This site on small ribosomal subunit protein uS10c poses a mixed chemical problem. A helix and a neighbouring strand present nonpolar side chains among charged groups and open backbone hydrogen-bonding sites, so a binder must cover the former without stranding the latter. Here a 125-residue nanobody receives replacements chosen by a script, each trial building on the best design so far, the parent. All structures and binding effects described are computed predictions, and none has been measured.

Target sequence: MKIRLQIKAYDYRLMNQVCDKICSIVTLTNANLKGPVPLPTRRKIYCVLRSPHVNKDAREHFEIKTYKRLIDIQNSSLQTIDSLKQLNLPAGIDLCVNFI

Starting nanobody: QVQLQESGGGLVQPGGSLRLSCAASGLTDRIEVEGWFRQAPGKEREFVAMIVVRYGTTDYADSVKGRFTISRDNGKNTVYLQMDSLKPEDTAVYYCAAIYNAGPTNSISNFGSSWGQGTQVTVSS

Backbone model:
Amino acid sequence: MKIRLQIKAYDYRLMNQVCDKICSIVTLTNANLKGPVPLPTRRKIYCVLRSPHVNKDAREHFEIKTYKRLIDIQNSSLQTIDSLKQLNLPAGIDLCVNFI
Amino acid sequence: QVQLQESGGGLVQPGGSLRLSCAASGLTDRIEVEGWFRQAPGKEREFVAMIVVRYGTTDYADSVKGRFTISRDNGKNTVYLQMDSLKPEDTAVYYCAAIYNAGPTNSISNFGSSWGQGTQVTVSS
Repeated sequence: MKIRLQIKAYDYRLMNQVCDKICSIVTLTNANLKGPVPLPTRRKIYCVLRSPHVNKDAREHFEIKTYKRLIDIQNSSLQTIDSLKQLNLPAGIDLCVNFI
Repeated sequence: QVQLQESGGGLVQPGGSLRLSCAASGLTDRIEVEGWFRQAPGKEREFVAMIVVRYGTTDYADSVKGRFTISRDNGKNTVYLQMDSLKPEDTAVYYCAAIYNAGPTNSISNFGSSWGQGTQVTVSS
């Protein structure tokens, strides 16, 4: 059975920590891991005014980055799935699962 | 939630055949994976077979490959385990299991699992 994981995070260091945890679980359950493969970073830029009386040249910009990684797990078992479900993910991580 | 009910267990001689059934109810349209596990006395529960509902992809434990066949009737929401060439080592309580997505996305937090109560299979001469 092949499982495809997509991990999304707003923090690169947190992304690396979670990927390391996933790799450890996969190894401990004797499954085969492919990746992690970086996917394109998603960036959204927002323009806001600092005060109600400033002109447009005084606007602030901020950026939200969404980091994405893809991990494929081959020869997985329901034990591998159960272990991944028990993983305590910190806030700011989204782990999406597809069964192939 | 998904509820699972096994049936079809019993006593059979070595070399014989048996067919287990697992009927699902509840959120049956949300089921992603169904499978079979077994637990022999004094042993840990072990994987037997599974099927990915969307694609029909199957997988088996090495100990049962070529002897056991998993299949699913999508219209009845029922999974079958056809067990052929049974051995005394196959004696165990067989459990049906399912993984389902109860939420709007495929985030892992939306997935749940369900287990049946088990059915006894005894292979003895």

Numbering runs sequentially along each chain and follows no antibody scheme. Initially, the binder's CDR3 loop pairs with the target strand at Leu95 and Val97 and touches the helix from Leu78 to Lys85. CDR1 and CDR2 meet the target's two ends at Met1, Phe99 and Ile100.

## Trial 1: Val52Leu and Ile108Arg

Val52Leu with Ile108Arg is predicted to strongly disfavor complex formation. In the parent, Val52 in CDR2 touches target Phe99, while Ile108 in CDR3 sits among target Leu84, Lys85, Leu95 and Val97. The variant cannot be placed reliably. Burying a charge in that largely nonpolar pocket is a plausible cause, although the two replacements are not separated.

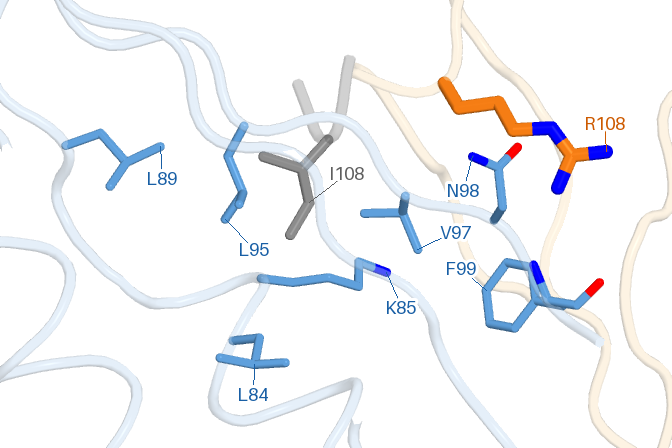
Ile108Arg laid onto the parent's pose, with the old side chain gray, the new one orange and target residues, including Leu84, Leu95 and Val97, blue. Each close-up shows one of several predicted models, with close polar atoms joined by dashes; the text counts only contacts that most of the models share.

## Trial 2: Thr57Ile and Asn106Pro

Put simply, Thr57Ile and Asn106Pro make the modelled binder stick far less tightly. Binder Thr57 only grazes target Ile100, whereas Asn106 hydrogen-bonds to target Val97 and Asn98. No dependable pose emerges. Proline lacks an amide hydrogen and restricts the backbone, so it may disrupt the strand pairing.

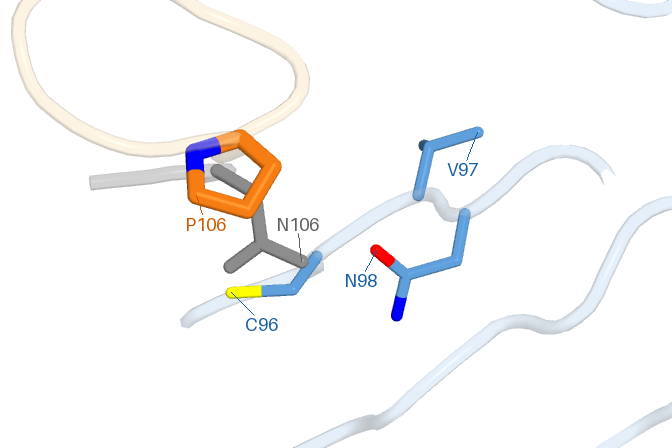
Asn106Pro beside target Cys96, Val97 and Asn98.

## Trial 3: Ser113Phe

With Ser113Phe, the binder is expected to bind more strongly. This CDR3 serine has no lasting target contact, but phenylalanine lies against Ile81 and Asp82 on the target helix, probably burying additional surface. The variant becomes the parent.

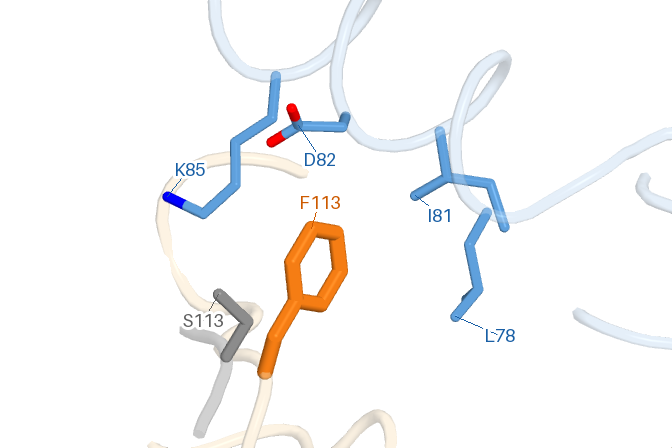
Ser113Phe near target Leu78, Ile81, Asp82 and Lys85.

## Trial 4: Ile108Val and Gly112Glu

Ile108Val with Gly112Glu favors complex formation in the prediction, and both are carried forward. Valine keeps isoleucine's pocket contacts and backbone hydrogen bond to target Leu95. Glu112 forms a salt bridge with target Lys85 where glycine had no steady partner, while binder Asn106 loses its packing against target Val97. The charge pair could explain the gain, but neither replacement is tested alone.

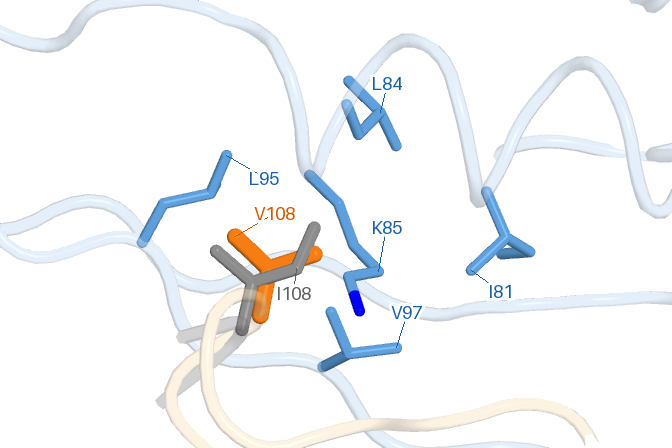
Ile108Val among target Leu84, Lys85, Leu95 and Val97.

## Trial 5: Tyr55Arg

Tyr55Arg leaves the modelled binder sticking about as tightly as before, so the parent stays. Either side chain rests against target Ile100, although binder Thr57 loses its contact there. Arginine's aliphatic stem may stand in for the ring at this CDR2 position.

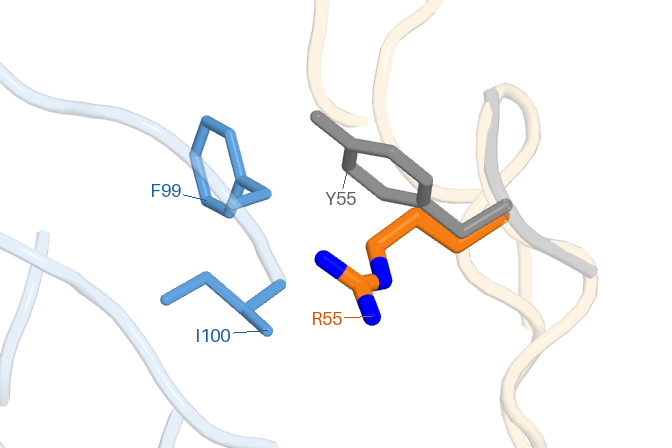
Tyr55Arg beside target Phe99 and Ile100.

## Trial 6: Val52Tyr

If the binder receives Val52Tyr, it is predicted to bind less strongly. Tyrosine keeps valine's contacts with target Phe99 and Ile100, reaches Met1 and hydrogen-bonds to the Lys2 backbone, but binder Thr57 leaves target Ile100. The added contacts do not explain the decline; the ring may crowd CDR2.

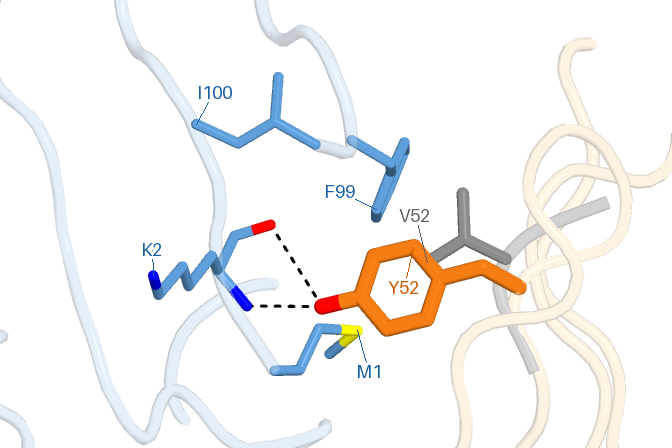
Val52Tyr with target Met1, Lys2, Phe99 and Ile100.

## Trial 7: Glu32Asn

Glu32Asn leaves predicted complex formation essentially unaffected and is not kept. Both residues touch target Phe99 from CDR1, suggesting that this contact does not need a negative charge.

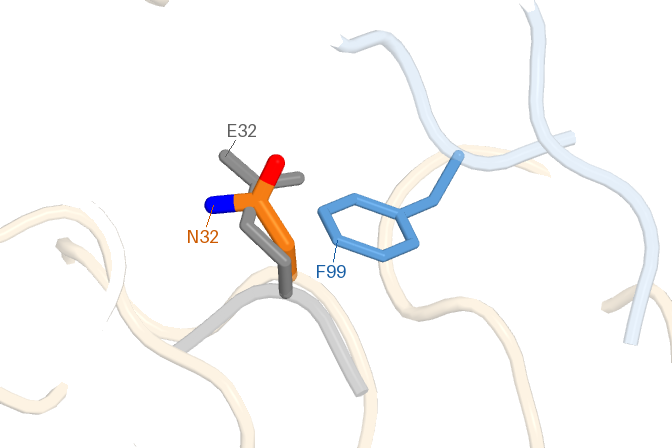
Glu32Asn next to target Phe99.

## Trial 8: Val108Leu and Phe113His

Together, Val108Leu and Phe113His loosen the binder's computed grip. Leucine retains valine's pocket contacts, while histidine exchanges packing against target Ile81 and Asp82 for a hydrogen bond to Asp82. That bond may repay the lost nonpolar contact poorly, though leucine's different shape could also contribute.

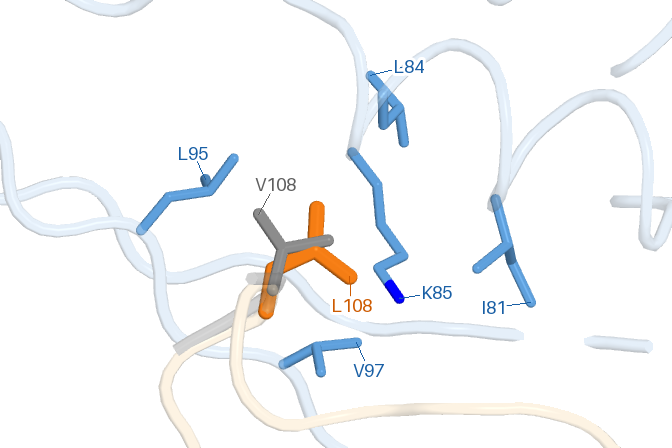
Val108Leu among target Leu84, Lys85, Leu95 and Val97.

## Trial 9: Val108Phe

With Val108Phe, the binder is expected to bind far less strongly. The ring keeps valine's neighbours and reaches target Leu5, but the backbone hydrogen bond to target Leu95 disappears, and binder Ile99 loses target Leu78. The extra bulk seems to pry the loop from the strand.

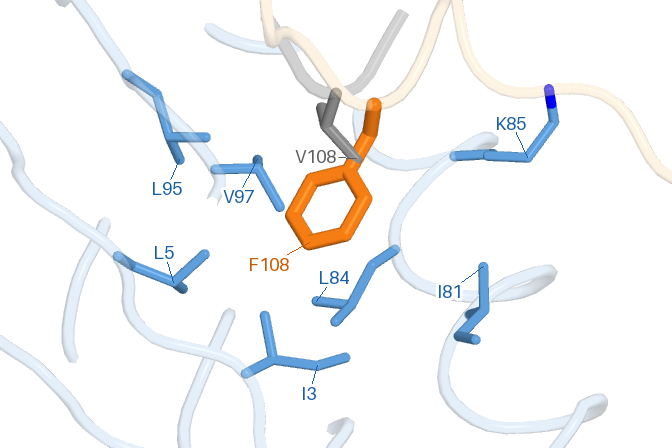
Val108Phe with target Leu5, Leu84, Leu95 and Val97.

## Trial 10: Phe113Gly

Phe113Gly is computed to disfavor complex formation severely, and no reliable pose is found. Glycine removes the ring that covers target Ile81 and Asp82 and may also make CDR3 more flexible.

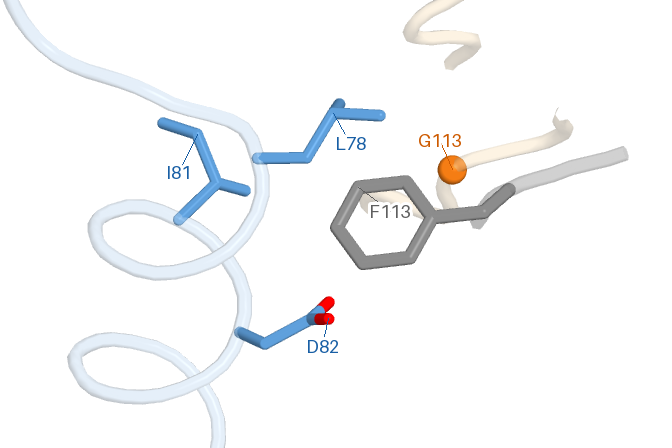
Phe113Gly near target Leu78, Ile81 and Asp82.

## Trial 11: Ser107Arg

Put simply, Ser107Arg makes the modelled binder stick more tightly. Serine only brushes target Asp94, Leu95 and Cys96. Arginine forms a salt bridge with Asp94 and a hydrogen bond to the target's Ile93 backbone, so its length and charge appear to suit this acidic end of the strand. The variant becomes the parent.

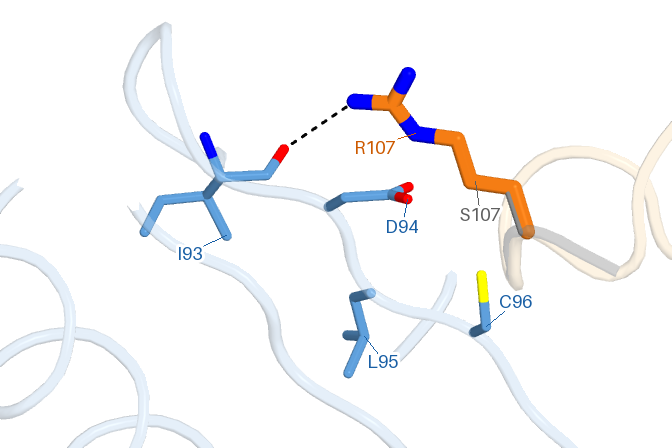
Ser107Arg along target Ile93, Asp94, Leu95 and Cys96.

## Trial 12: Ile99Phe

If the binder receives Ile99Phe, its predicted binding is far weaker. This CDR3 isoleucine touches target Met1, Leu78 and Phe99; the ring keeps only the last and meets Ile81 and Lys85 instead. Among other shifts, binder Val108 loses target Leu84 and binder Phe113 loses target Ile81, suggesting that the ring displaces its neighbours.

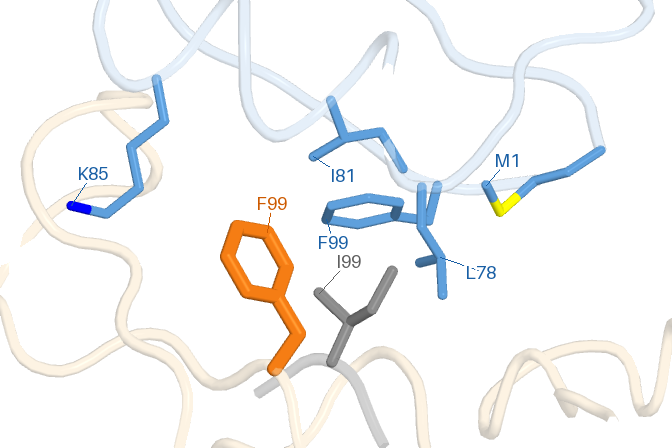
Binder Ile99Phe with target Met1, Leu78, Ile81, Lys85 and Phe99.

## Trial 13: Tyr55Asp and Val108Ile

Tyr55Asp with Val108Ile is predicted to strongly disfavor complex formation. Aspartate gives up tyrosine's contact with target Ile100, binder Val52 loses target Phe99 and Ile100, and binder Phe111 loses target Val97. Isoleucine keeps valine's contacts and was accommodated in earlier parents, so the short, charged aspartate is the likelier cause, though unproven.

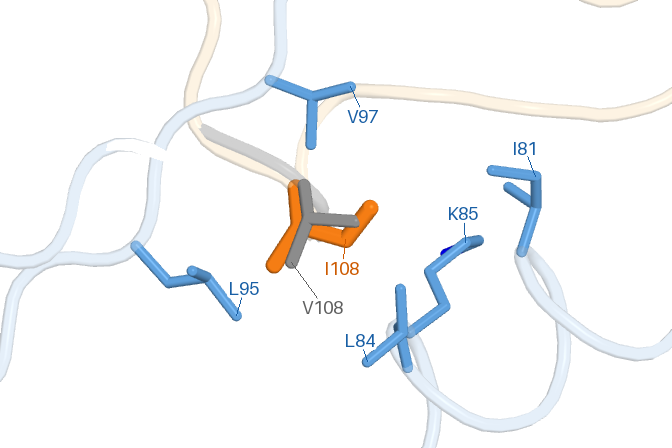
Val108Ile among target Leu84, Lys85, Leu95 and Val97.

## Trial 14: Val108Met

Val108Met makes the binder stick less tightly in the model. Methionine preserves the pocket contacts and backbone bond and adds target Ile81, but binder Ile99 loses target Met1 and Leu78. A longer side chain here apparently costs packing elsewhere.

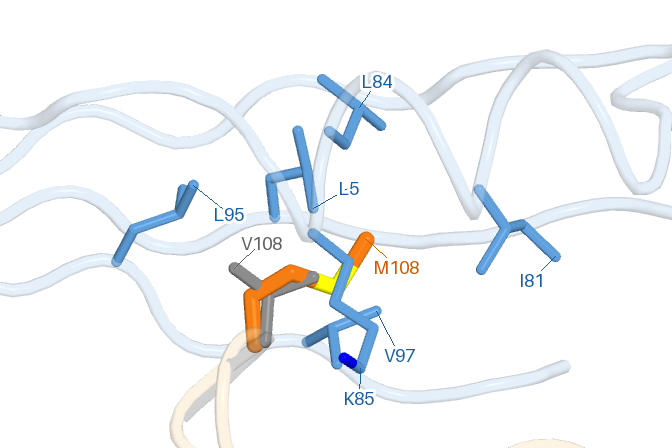
Val108Met with target Ile81, Leu84, Leu95 and Val97.

## Trial 15: Asn106Tyr

With Asn106Tyr, the binder is expected to bind about as strongly, and the parent stays. Tyrosine keeps the backbone-to-backbone bond with target Val97 but drops asparagine's other hydrogen bonds, to Val97 and Asn98, and its contact with Cys96. The main chain may therefore matter most here.

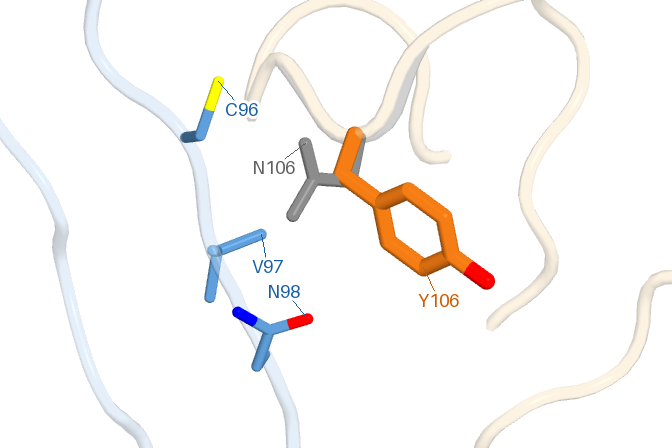
Asn106Tyr beside target Cys96, Val97 and Asn98.

## Trial 16: Val52Trp and Phe113Trp

Val52Trp with Phe113Trp heavily disfavors the computed complex, leaving no trustworthy pose. In the parent, Val52 meets target Phe99 and Ile100, and Phe113 meets target Ile81 and Asp82. Tryptophan may be too large at either site or at both.

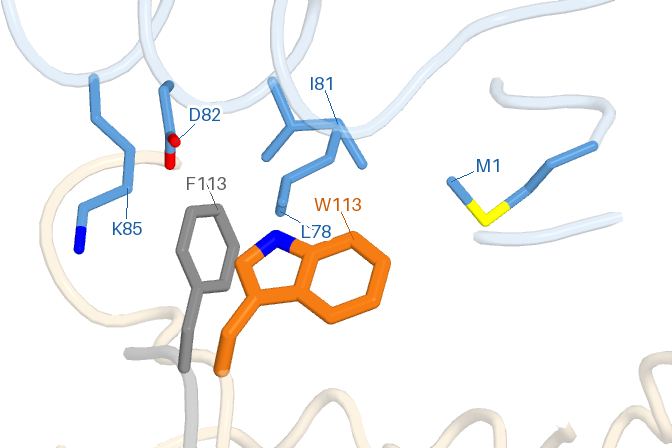
Phe113Trp near target Leu78, Ile81, Asp82 and Lys85.

## Trial 17: Asn106Val and Arg107Phe

Together, Asn106Val and Arg107Phe make the modelled binder stick far less tightly, and its placement becomes uncertain. Neither new side chain can reproduce the parent's polar bonds to target Ile93, Asp94 and Asn98. Since position 106 tolerates tyrosine, losing arginine may matter more, although valine could also be at fault.

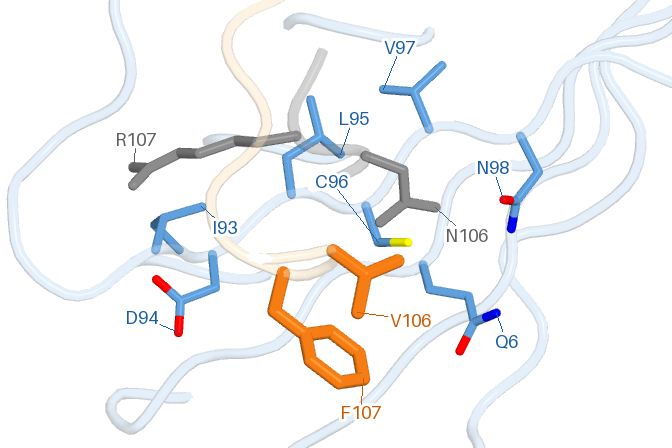
Asn106Val and Arg107Phe along the target strand from Ile93 to Asn98.

## Trial 18: Ile99Arg and Arg107Tyr

If the binder receives Ile99Arg and Arg107Tyr, it is predicted to bind far less strongly. Arg99, in a formerly nonpolar position, bonds to target Asp82 and the Leu78 backbone but lies near the like charge of Lys85. Tyr107 touches target Asp94 and Cys96 without arginine's salt bridge, and binder Phe113 loses its helix contacts. Repulsion and these losses probably outweigh the new bonds.

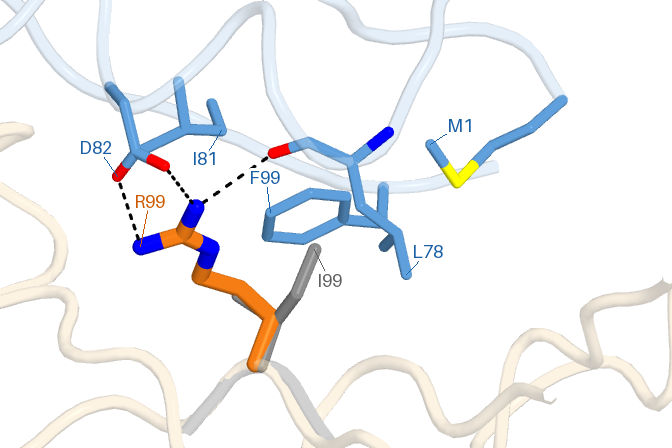
Binder Ile99Arg with target Leu78, Ile81, Asp82 and Phe99.

## Trial 19: Val52Pro and Phe113Ser

Val52Pro with Phe113Ser is expected to strongly disfavor complex formation. Proline loses valine's hold on target Phe99 and Ile100, while serine leaves target Ile81 and scarcely reaches Asp82. The binder shifts position, plausibly because two separate supports weaken at once.

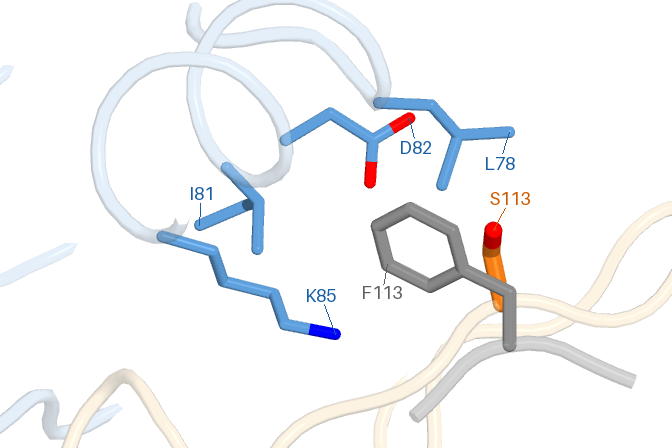
Phe113Ser near target Leu78, Ile81, Asp82 and Lys85.

## The resulting design

The best design comes from trial 11 and carries Ser107Arg, Ile108Val, Gly112Glu and Ser113Phe, all in CDR3. It is predicted to bind far better than the starting nanobody, and its interface is modelled with confidence.

Final nanobody: QVQLQESGGGLVQPGGSLRLSCAASGLTDRIEVEGWFRQAPGKEREFVAMIVVRYGTTDYADSVKGRFTISRDNGKNTVYLQMDSLKPEDTAVYYCAAIYNAGPTNRVSNFEFSWGQGTQVTVSS

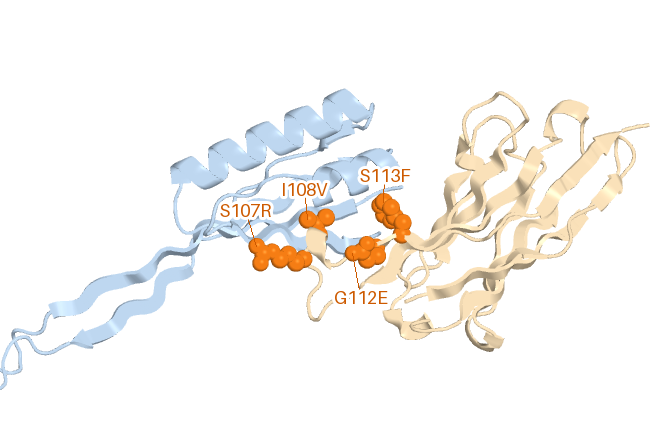
The whole final complex, with the target pale blue, the binder pale orange and side chains that differ from the start as orange spheres.

The predictions favor a binder whose backbone at positions 106 and 108 pairs with target Val97 and Leu95. They favor compact, branched nonpolar side chains at the packed sites: Val108 between helix and strand, Ile99 against target Met1, Leu78 and Phe99, and Val52 by the target's C terminus. Phenylalanine suits position 113, over the helix. Complementary charges flank this core, with Arg107 facing target Asp94 and, less certainly, Glu112 facing target Lys85.

Binder positions 32, 55 and 106 allow some variation, although aspartate at 55 and proline or valine at 106 appear only in pairs that fare badly. The changes to avoid are added bulk at 52, 99 or 108, loss of the ring at 113 and, on the evidence of paired replacements, positive charge at 99 or 108 and aromatic residues at 107. New contacts appear to help only when the backbone pairing and the core packing survive.